Q: The target is thymidylate kinase from Cutibacterium acnes: MGGVFVVFEGGDGAGKTTQARLLDQWLTTEGIPHLMTREPGDSWLGQRIRELVLSPGSGPISSRAEALLYNADKAQHVDEVVIPALREGKVVVCDRYVDSTIAYQGAGRALDPGEVGQLACWATTGLVPDVTVLLDVDPCEGAGKIAAKDRLEAAGDEFHLRVRQHFLDLAAAHPQRYLVLNARKSRKEISEAIRQRVTGLLNR

The starting minibinder is: MTIKELFEKIVKGLEKEDPEIYRSALEQLKEEFDFDEEEISQIDYLIRLIDEGYEVDFGSAEYLVRFLLRKERERQ

Folding the sequences together gives this model.
């Protein structure tokens, strides 16, 4: 495939949207053909899946059924949006992908992360990003500066801490596929690291 | 506000990527459902990020909301 597949991952407060926009602006300024997209819901089918899952009129949806529905969204997104753009030689910048599915569904503890990963691998036909940019922030540090709520924050942060740990575990398993960046660095430092990695991929 | 109206507000906030709509929907979520202390704290974490001006992106808020709503549906 002639394009470059770039994925952004990370928890809340990490600045993913800011960095994705900075990359978009840089690609535009350089005249590099590219596509900005996201998961879930950035396909015809994905929008309807979101509506079904979030509709108050829907009956109970088991965790396994929800996972399958969101993997259907992922399969459609890959086929409709990602692969066609990569075949055109574009840089595809995707906000959240397989790692988000594993990390967030694993944090809910109803599903095994390994099984979730296998379903996502099948749904995407094994399409792996050329780089996953993981913007890492400790949920306790980002939210812990409000002194009066430190104990309640620690209790409420458990879901978000599990999310972070799942991202870090995925990155550690395949370190050459990841660009792990400390989200507390300046926006400029983070953006420059991302642009350097993408430039390297474009020149391969 | 009815449960249907709350869900429609939540979906609207996620589609618009509007932090104030997210925040309002999260506050209403706490009022309309009988979540335990840990679940309330998870919601309050996102509200605090919004109030401090940090980014709360669309996808992560959606995953948490879906997780909490599934747990509430299972209780019923």
């Amino acid at each position: 495939m002639g394009g470059v597949f770039v994925v952004f991952e990370g928890g809340d407060g990490a600045g993913k949207t800011t960095q994705a926009r900075l990359l978009d602006q840089w690609l535009t300024t350089e005249g590099i053909p590219h596509l900005m997209t996201r998961e879930p819901g950035d396909s015809w089918l994905g929008q309807r899946i979101r509506e079904l899952v979030l509709s108050p009129g829907s009956g109970p949806i088991s965790s396994r059924a929800e996972a399958l529905l969101y993997n259907a969204d992922k399969a459609q997104h890959v086929d409709e949006v990602v692969i066609p753009a990569l075949r055109e030689g574009k840089v595809v910048v995707c906000d959240r992908y397989v790692d988000s599915t594993i990390a967030y569904q694993g944090a809910g503890r109803a599903l095994d992360p390994g099984e979730v990963g296998q379903l996502a691998c099948w749904a995407t036909t094994g399409l792996v990003p050329d780089v996953t940019v993981l913007l890492d922030v400790d949920p306790c540090e980002g939210a812990g500066k409000i002194a009066a709520k430190d104990r309640l924050e620690a209790a409420g942060d458990e879901f978000h801490l599990r999310v972070r740990q799942h991202f870090l575990d995925l990155a550690a398993a395949h370190p050459q596929r990841y660009l792990v960046l400390n989200a507390r660095k300046s926006r400029k430092e983070i953006s420059e690291a991302i642009r350097q990695r993408v430039t390297g991929l474009l020149n391969r | 506000m009815t449960i249907k109206e709350l869900f429609e507000k939540i979906v609207k906030g996620l589609e618009k990527e509007d932090p104030e709509i997210y925040r309002s929907a999260l506050e209403q979520l706490k009022e309309e459902f009988d979540f335990d202390e840990e679940e309330i704290s998870q919601i309050d974490y996102l509200i605090r990020l919004i109030d401090e001006g940090y980014e709360v992106d669309f996808g992560s808020a959606e995953y948490l909301v879906r997780f909490l709503l599934r747990k509430e549906r299972e209780r019923q």

A: Every structure and every effect on binding discussed here is a computed prediction, not a measurement.

Q: The first candidate puts E55L/Y63H into the binder. What happens?

A: E55, in a loop, hydrogen-bonds to the target's backbone at G13, K16, T17 and T18. Y63, on helix 4, rests against the target's S100 and Y104 and hydrogen-bonds to T101. The pair ranks lower than the start and is dropped. No reliable pose emerges, so neither mutation can be singled out, although leucine cannot make glutamate's side-chain hydrogen bonds.

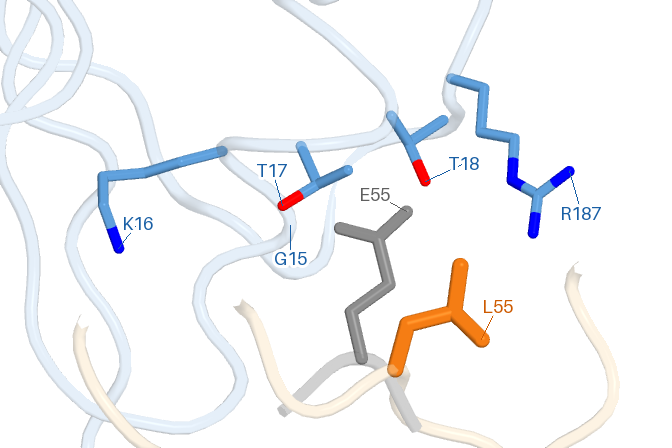
E55L beside target G15, K16, T17 and T18, with the old side chain gray, the new one orange and target residues blue. These views use one predicted model apiece and draw its polar contacts as dashes; the description keeps to bonds found in a majority of the models.

Q: What about F7Y/Y54K?

A: F7, on helix 1, lies against target L54, while the loop residue Y54 grazes target G13 and G142. This is a predicted loss. Y7 adds a hydrogen bond to target R50 and K54 still grazes G13, but binder E55 loses its bonds to the K16 and T17 backbone, which may outweigh the addition.

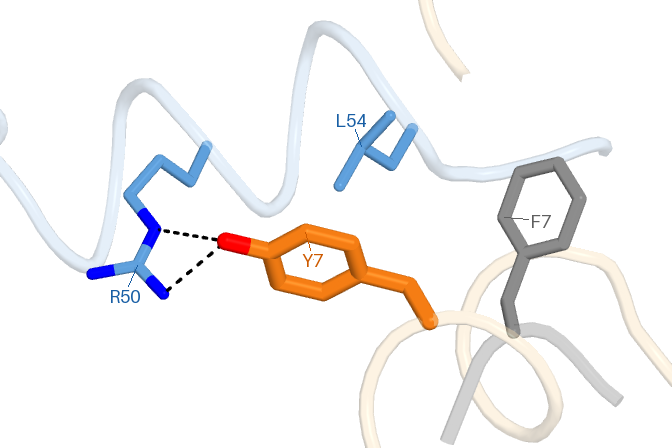
F7Y near target R50 and L54, with the old binder laid onto the new pose.

Q: And reversing a charge with E37K?

A: E37, on helix 3, has no steady partner on the target. Computed binding stays about level. The lysine only brushes target E153, probably too lightly for the opposite charges to matter.

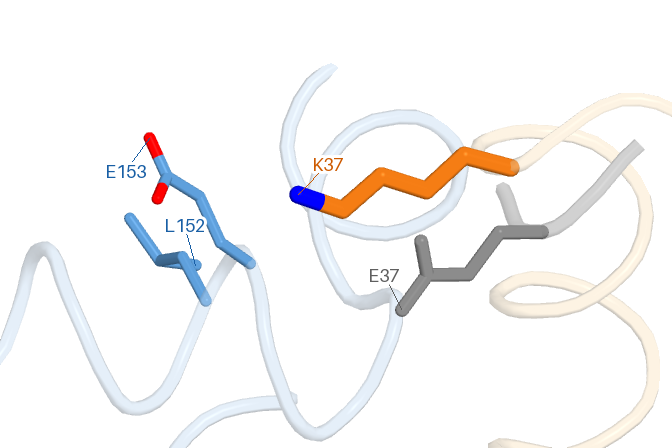
E37K with target L152 and E153.

Q: How does E52D fare?

A: E52, also on helix 3, skims target G142 and A143. Shortening it is predicted to be tolerated, without a gain. D52 hydrogen-bonds to the backbone of target G144, but binder Q42, Y45 and L46 each lose some packing, so the changes may cancel.

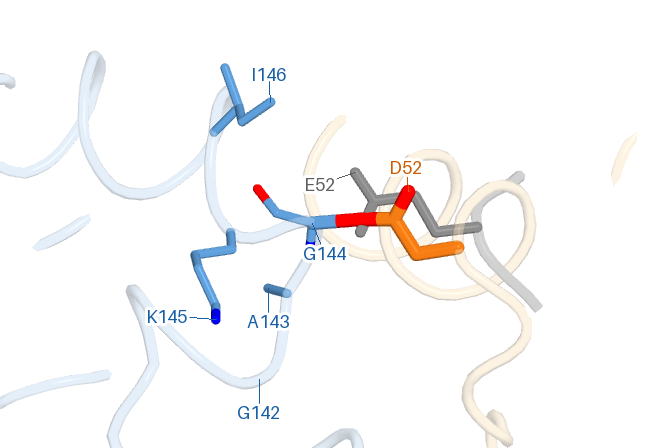
E52D beside the target stretch from G142 to I146.

Q: What does S41Y/D57Q do?

A: S41, on helix 3, sits against target G156. D57, in the loop, forms salt bridges with target K16 and R96, close to the like-charged D12. Computed binding goes down sharply, and the binder cannot be placed with confidence. Removing the charge or crowding G156 with a ring could each be responsible.

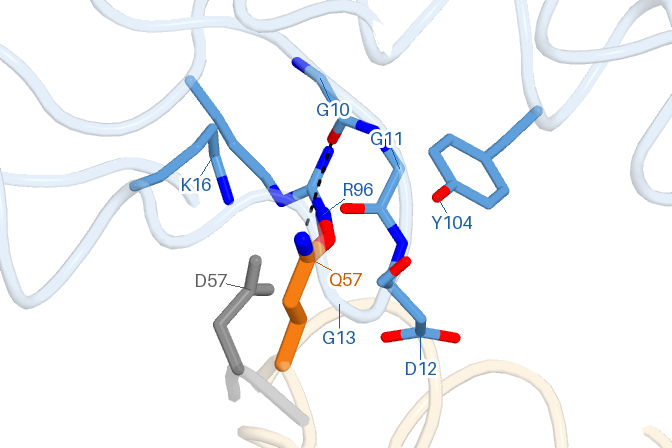
D57Q among target D12, K16 and R96.

Q: And E15Q/Q42N?

A: E15, on helix 1, makes no stable contact, and Q42, on helix 3, leans on target F159. The candidate ranks alongside the start. In a shifted pose, Q15 grazes target R38, and N42 reaches H160 as well as F159. Binder E38 gains salt bridges while R70 loses its own, possibly an even trade.

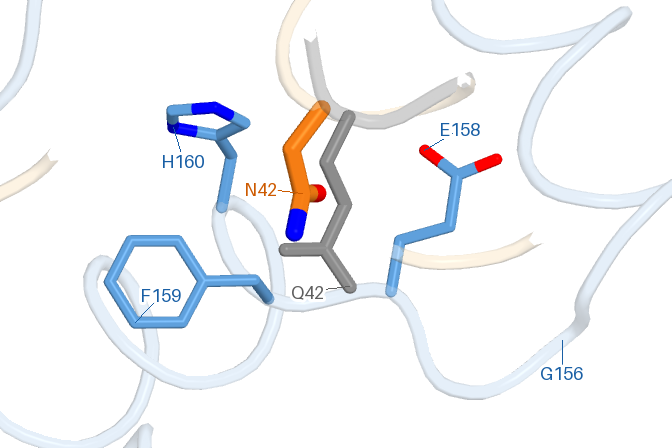
Q42N near target F159 and H160.

Q: What comes of Q42Y/G59D?

A: Q42 again starts on target F159, and G59, on helix 4, lightly touches target P40 and R96. There is little predicted change. The pose moves, with Y42 meeting target F159 and H160 and hydrogen-bonding to D12. D59 bridges to target R38 and R96, but its closeness to the acidic D95 and the loss of backbone bonds from binder E55 may offset that.

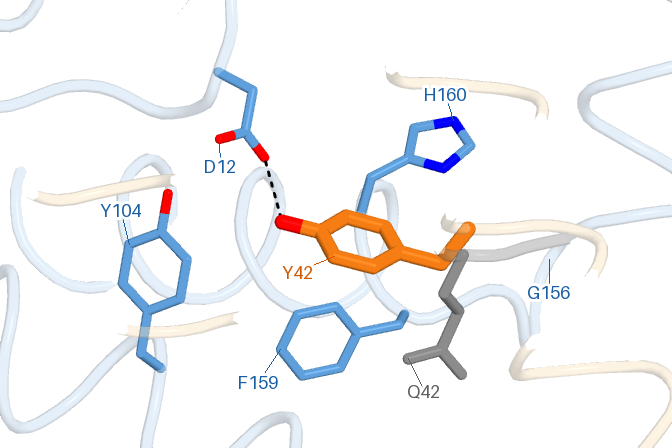
Q42Y with target D12, F159 and H160.

Q: What happens with E37L?

A: The best design so far is still the start, where E37 has no steady contact. This mutation brings a large predicted gain and is carried forward. L37 settles against target L152, as do binder I40 and S41. Since lysine here changed little, the likely benefit is a new hydrophobic patch, more than removal of the acid.

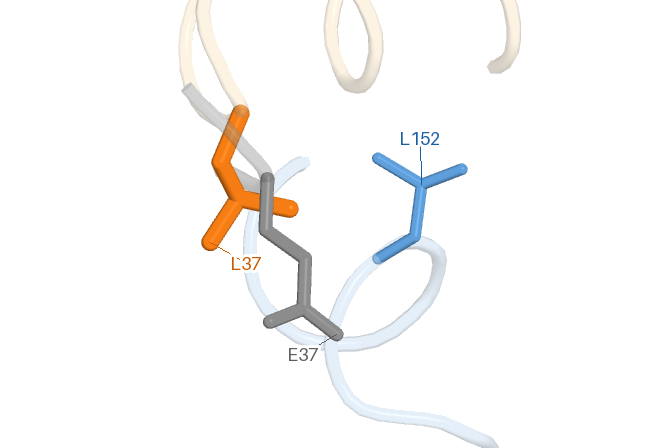
E37L with target L152.

Q: Building on that, what about R48Y?

A: R48, on helix 3, now forms salt bridges with target E153 and D157. The candidate is level with the best design so far. The pose shifts and the tyrosine lies against target I146, so nonpolar contact may stand in for the charge pairing.

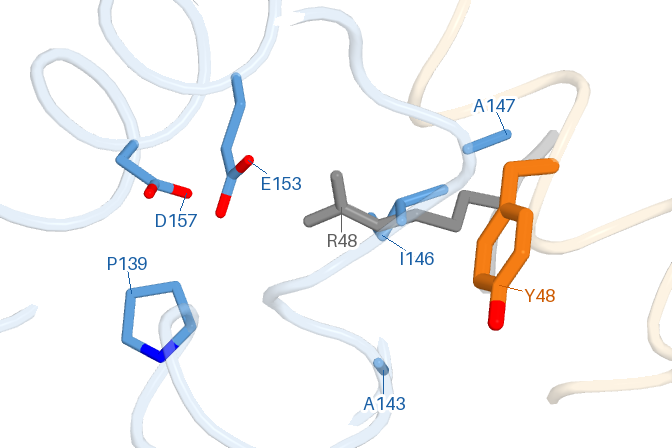
R48Y among target I146, E153 and D157.

Q: And Q42N/R48K?

A: Q42 contacts target F159, and R48 pairs with target E153 and D157. The result is inferior by the score. N42 keeps F159 and hydrogen-bonds to H160, while K48 switches to target D150 as the binder shifts. These plausible contacts do not readily explain the loss.

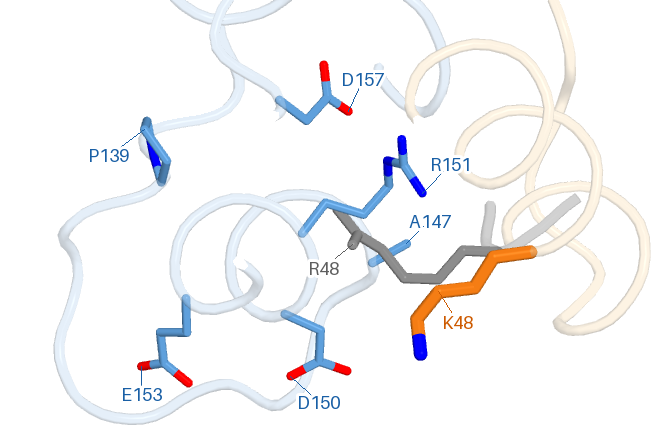
R48K near target A147, D150, E153 and D157.

Q: How does E52D/F58Y compare?

A: E52 only skims target A143, and F58, on helix 4, rests on target R38. Computed binding goes down. In an altered pose, D52 meets target K145, and Y58 hydrogen-bonds to the backbone of target E39 and D95. E52D alone was neutral earlier, which casts suspicion on the added hydroxyl, though that was in a different background.

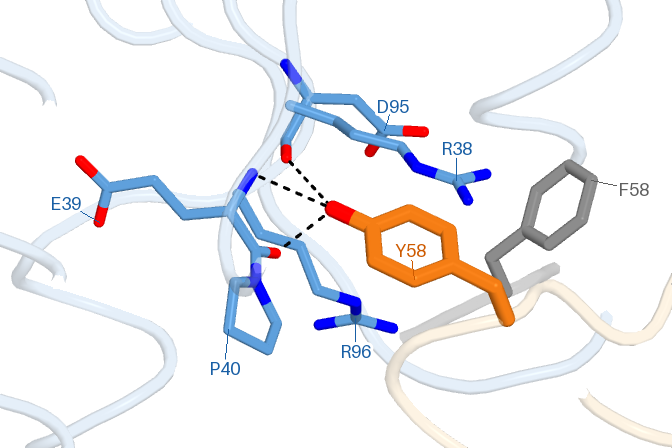
F58Y with target R38, E39 and D95.

Q: What about Q42N/Y63N?

A: Q42 touches target F159, and Y63 lies against target S100 and Y104. The pair is predicted to be tolerated but offers no advantage. N42 retains F159 and N63 retains Y104, suggesting that a ring at 63 is not essential.

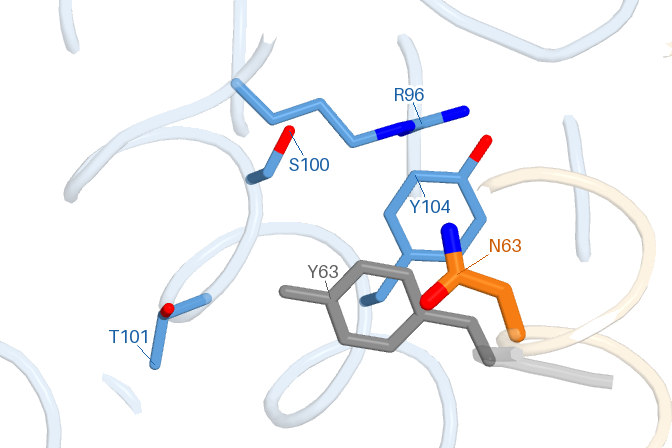
Y63N near target S100 and Y104.

Q: What is the effect of K71R?

A: K71, on helix 4, has no lasting contact with the target. The ranking hardly moves. Arginine keeps the charge and finds no partner either, which probably accounts for that.

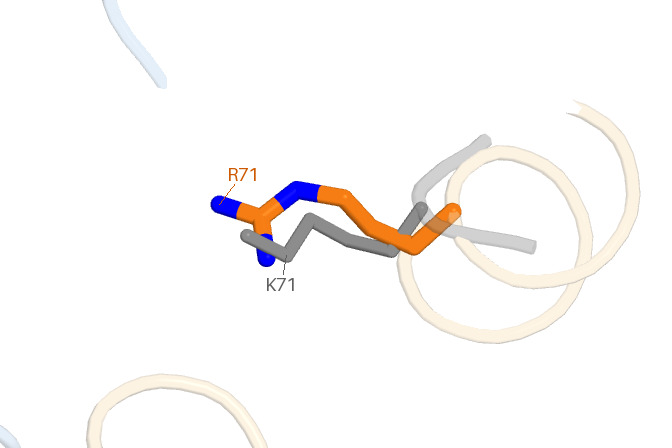
K71R, with no target residue close enough to draw.

Q: And G59D on its own?

A: G59 just reaches target R96. The mutation is predicted to be severely damaging. D59 forms a salt bridge with target R38 but sits near D95, without the R96 bridge it had alongside Q42Y. Less well compensated repulsion could explain the difference, although the two candidates also differ at binder positions 37 and 42.

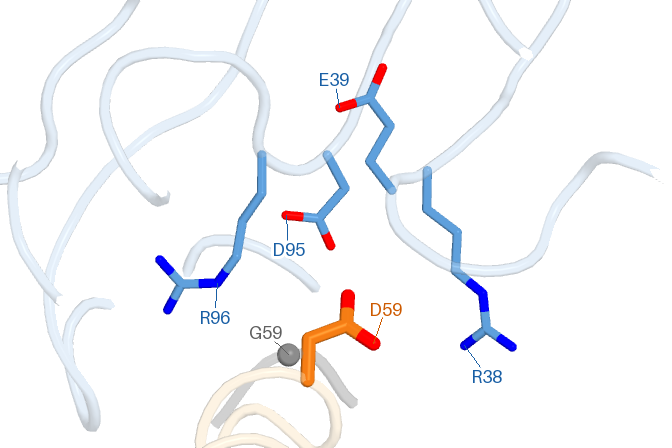
G59D among target R38, D95 and R96.

Q: What happens with L37K/Q42R?

A: L37 sits on target L152, and Q42 on target F159. The candidate ranks higher and becomes the best design so far. K37 has no steady contact and the L152 patch is lost, while R42 lies against F159 and binder Y45 and S60 gain packing on target D157 and D12, respectively. Only R42 separates this sequence from the neutral E37K candidate, which points to arginine as the source of the gain. Its long, flat-ended cationic side chain may suit the aromatic ring.

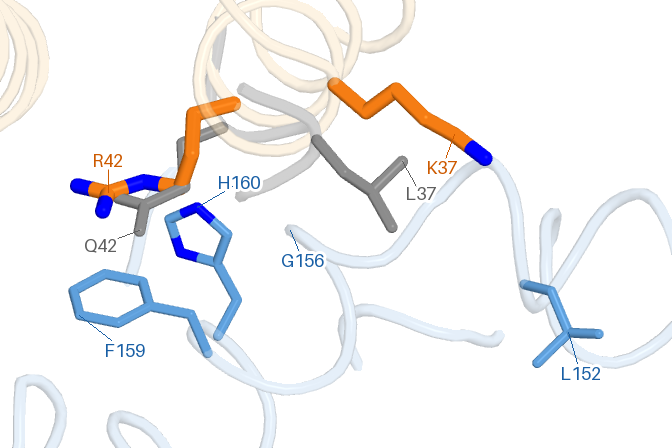
Q42R and L37K with target L152, G156, F159 and H160.

Q: From there, what does A61V do?

A: A61, on helix 4, makes no consistent target contact. Computed binding is essentially unchanged, and alanine stays. Valine does not engage the target either, so its extra bulk seems to add nothing.

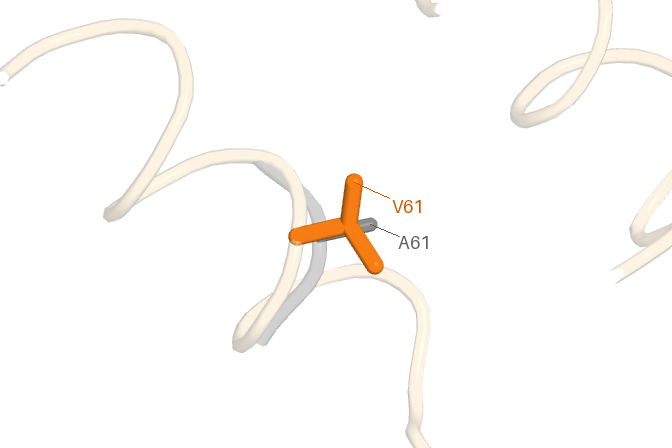
A61V, with no target residue near enough to show.

Q: And R66V?

A: R66, on helix 4, forms a salt bridge with target E66 and touches Y70. Valine is slightly superior by the score and is kept. It nestles against target V53 and L54 while still touching E66, so hydrophobic packing appears to repay the lost bridge with a little to spare.

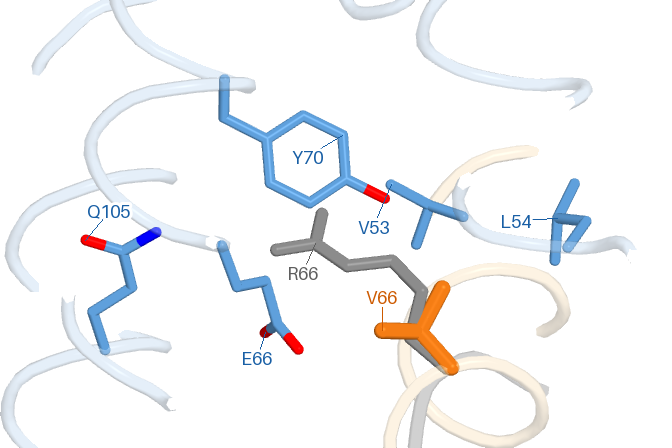
R66V with target V53, L54, E66 and Y70.

Q: How does R42N fare?

A: R42 lies against target F159. Replacing it gives a large predicted loss. N42 hydrogen-bonds to target H160 but leaves F159. Earlier candidates with asparagine here gave up only glutamine, so the steeper fall fits a particular benefit from arginine.

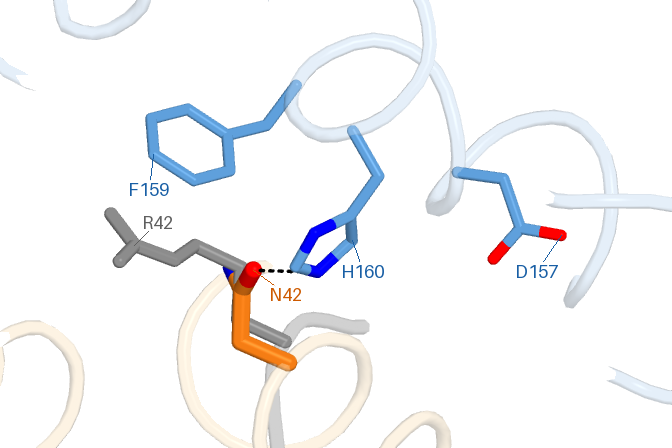
R42N near target D157, F159 and H160.

Q: What about S60D?

A: S60, on helix 4, hydrogen-bonds to target D12 and R96. The candidate ranks about the same and is not kept. D60 gains salt bridges with target K16 and R96 and a bond to the G13 backbone, but repulsion from D12 may cancel the benefit.

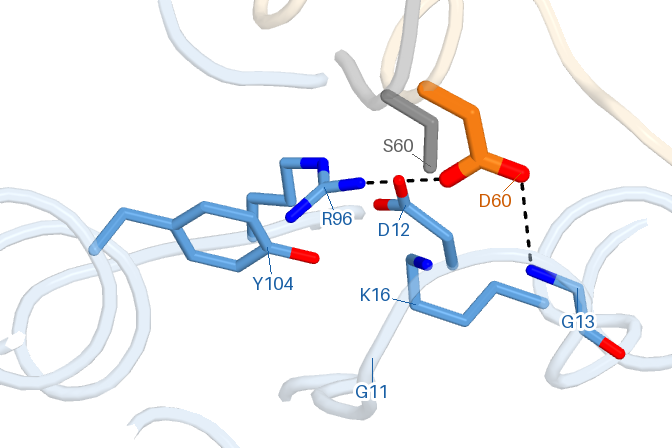
S60D among target D12, G13, K16 and R96.

Q: Which design is best overall?

A: The one carrying E37K/Q42R/R66V, which ranks far higher than the start and has a confidently predicted interface: MTIKELFEKIVKGLEKEDPEIYRSALEQLKEEFDFDKEEISRIDYLIRLIDEGYEVDFGSAEYLVVFLLRKERERQ

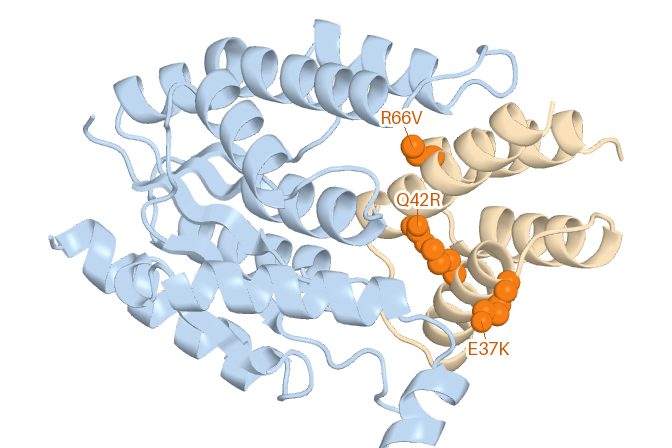
The final complex, with the target pale blue, the binder pale orange and the side chains that differ from the start as orange spheres.

Q: So what does this target want from a binder?

A: On helix 3, the predictions favor arginine at 42 against target F159. Glutamine, asparagine and tyrosine can touch that ring too, so contact alone seems insufficient. Leucine at 37, against target L152, is predicted to be advantageous with Q42, but is untested alongside R42.

In the loop, they favor keeping the acids: E55 at the backbone of target T17 and T18, and D57 between target K16 and R96. The evidence for both comes from paired mutations, so it is less certain.

Around target V53, L54 and P56, the modelled interface is largely hydrophobic, using binder F7, V11, L14, V65, V66 and L69, with valine slightly preferred to arginine at 66. Binder positions 48, 52, 60, 61, 63 and 71 accept some substitutions without gain. The predictions argue against shortening R42 to asparagine and against an acid at 59 near target D95. A new salt bridge or hydrogen bond is no assurance of a predicted gain, especially with a like charge nearby.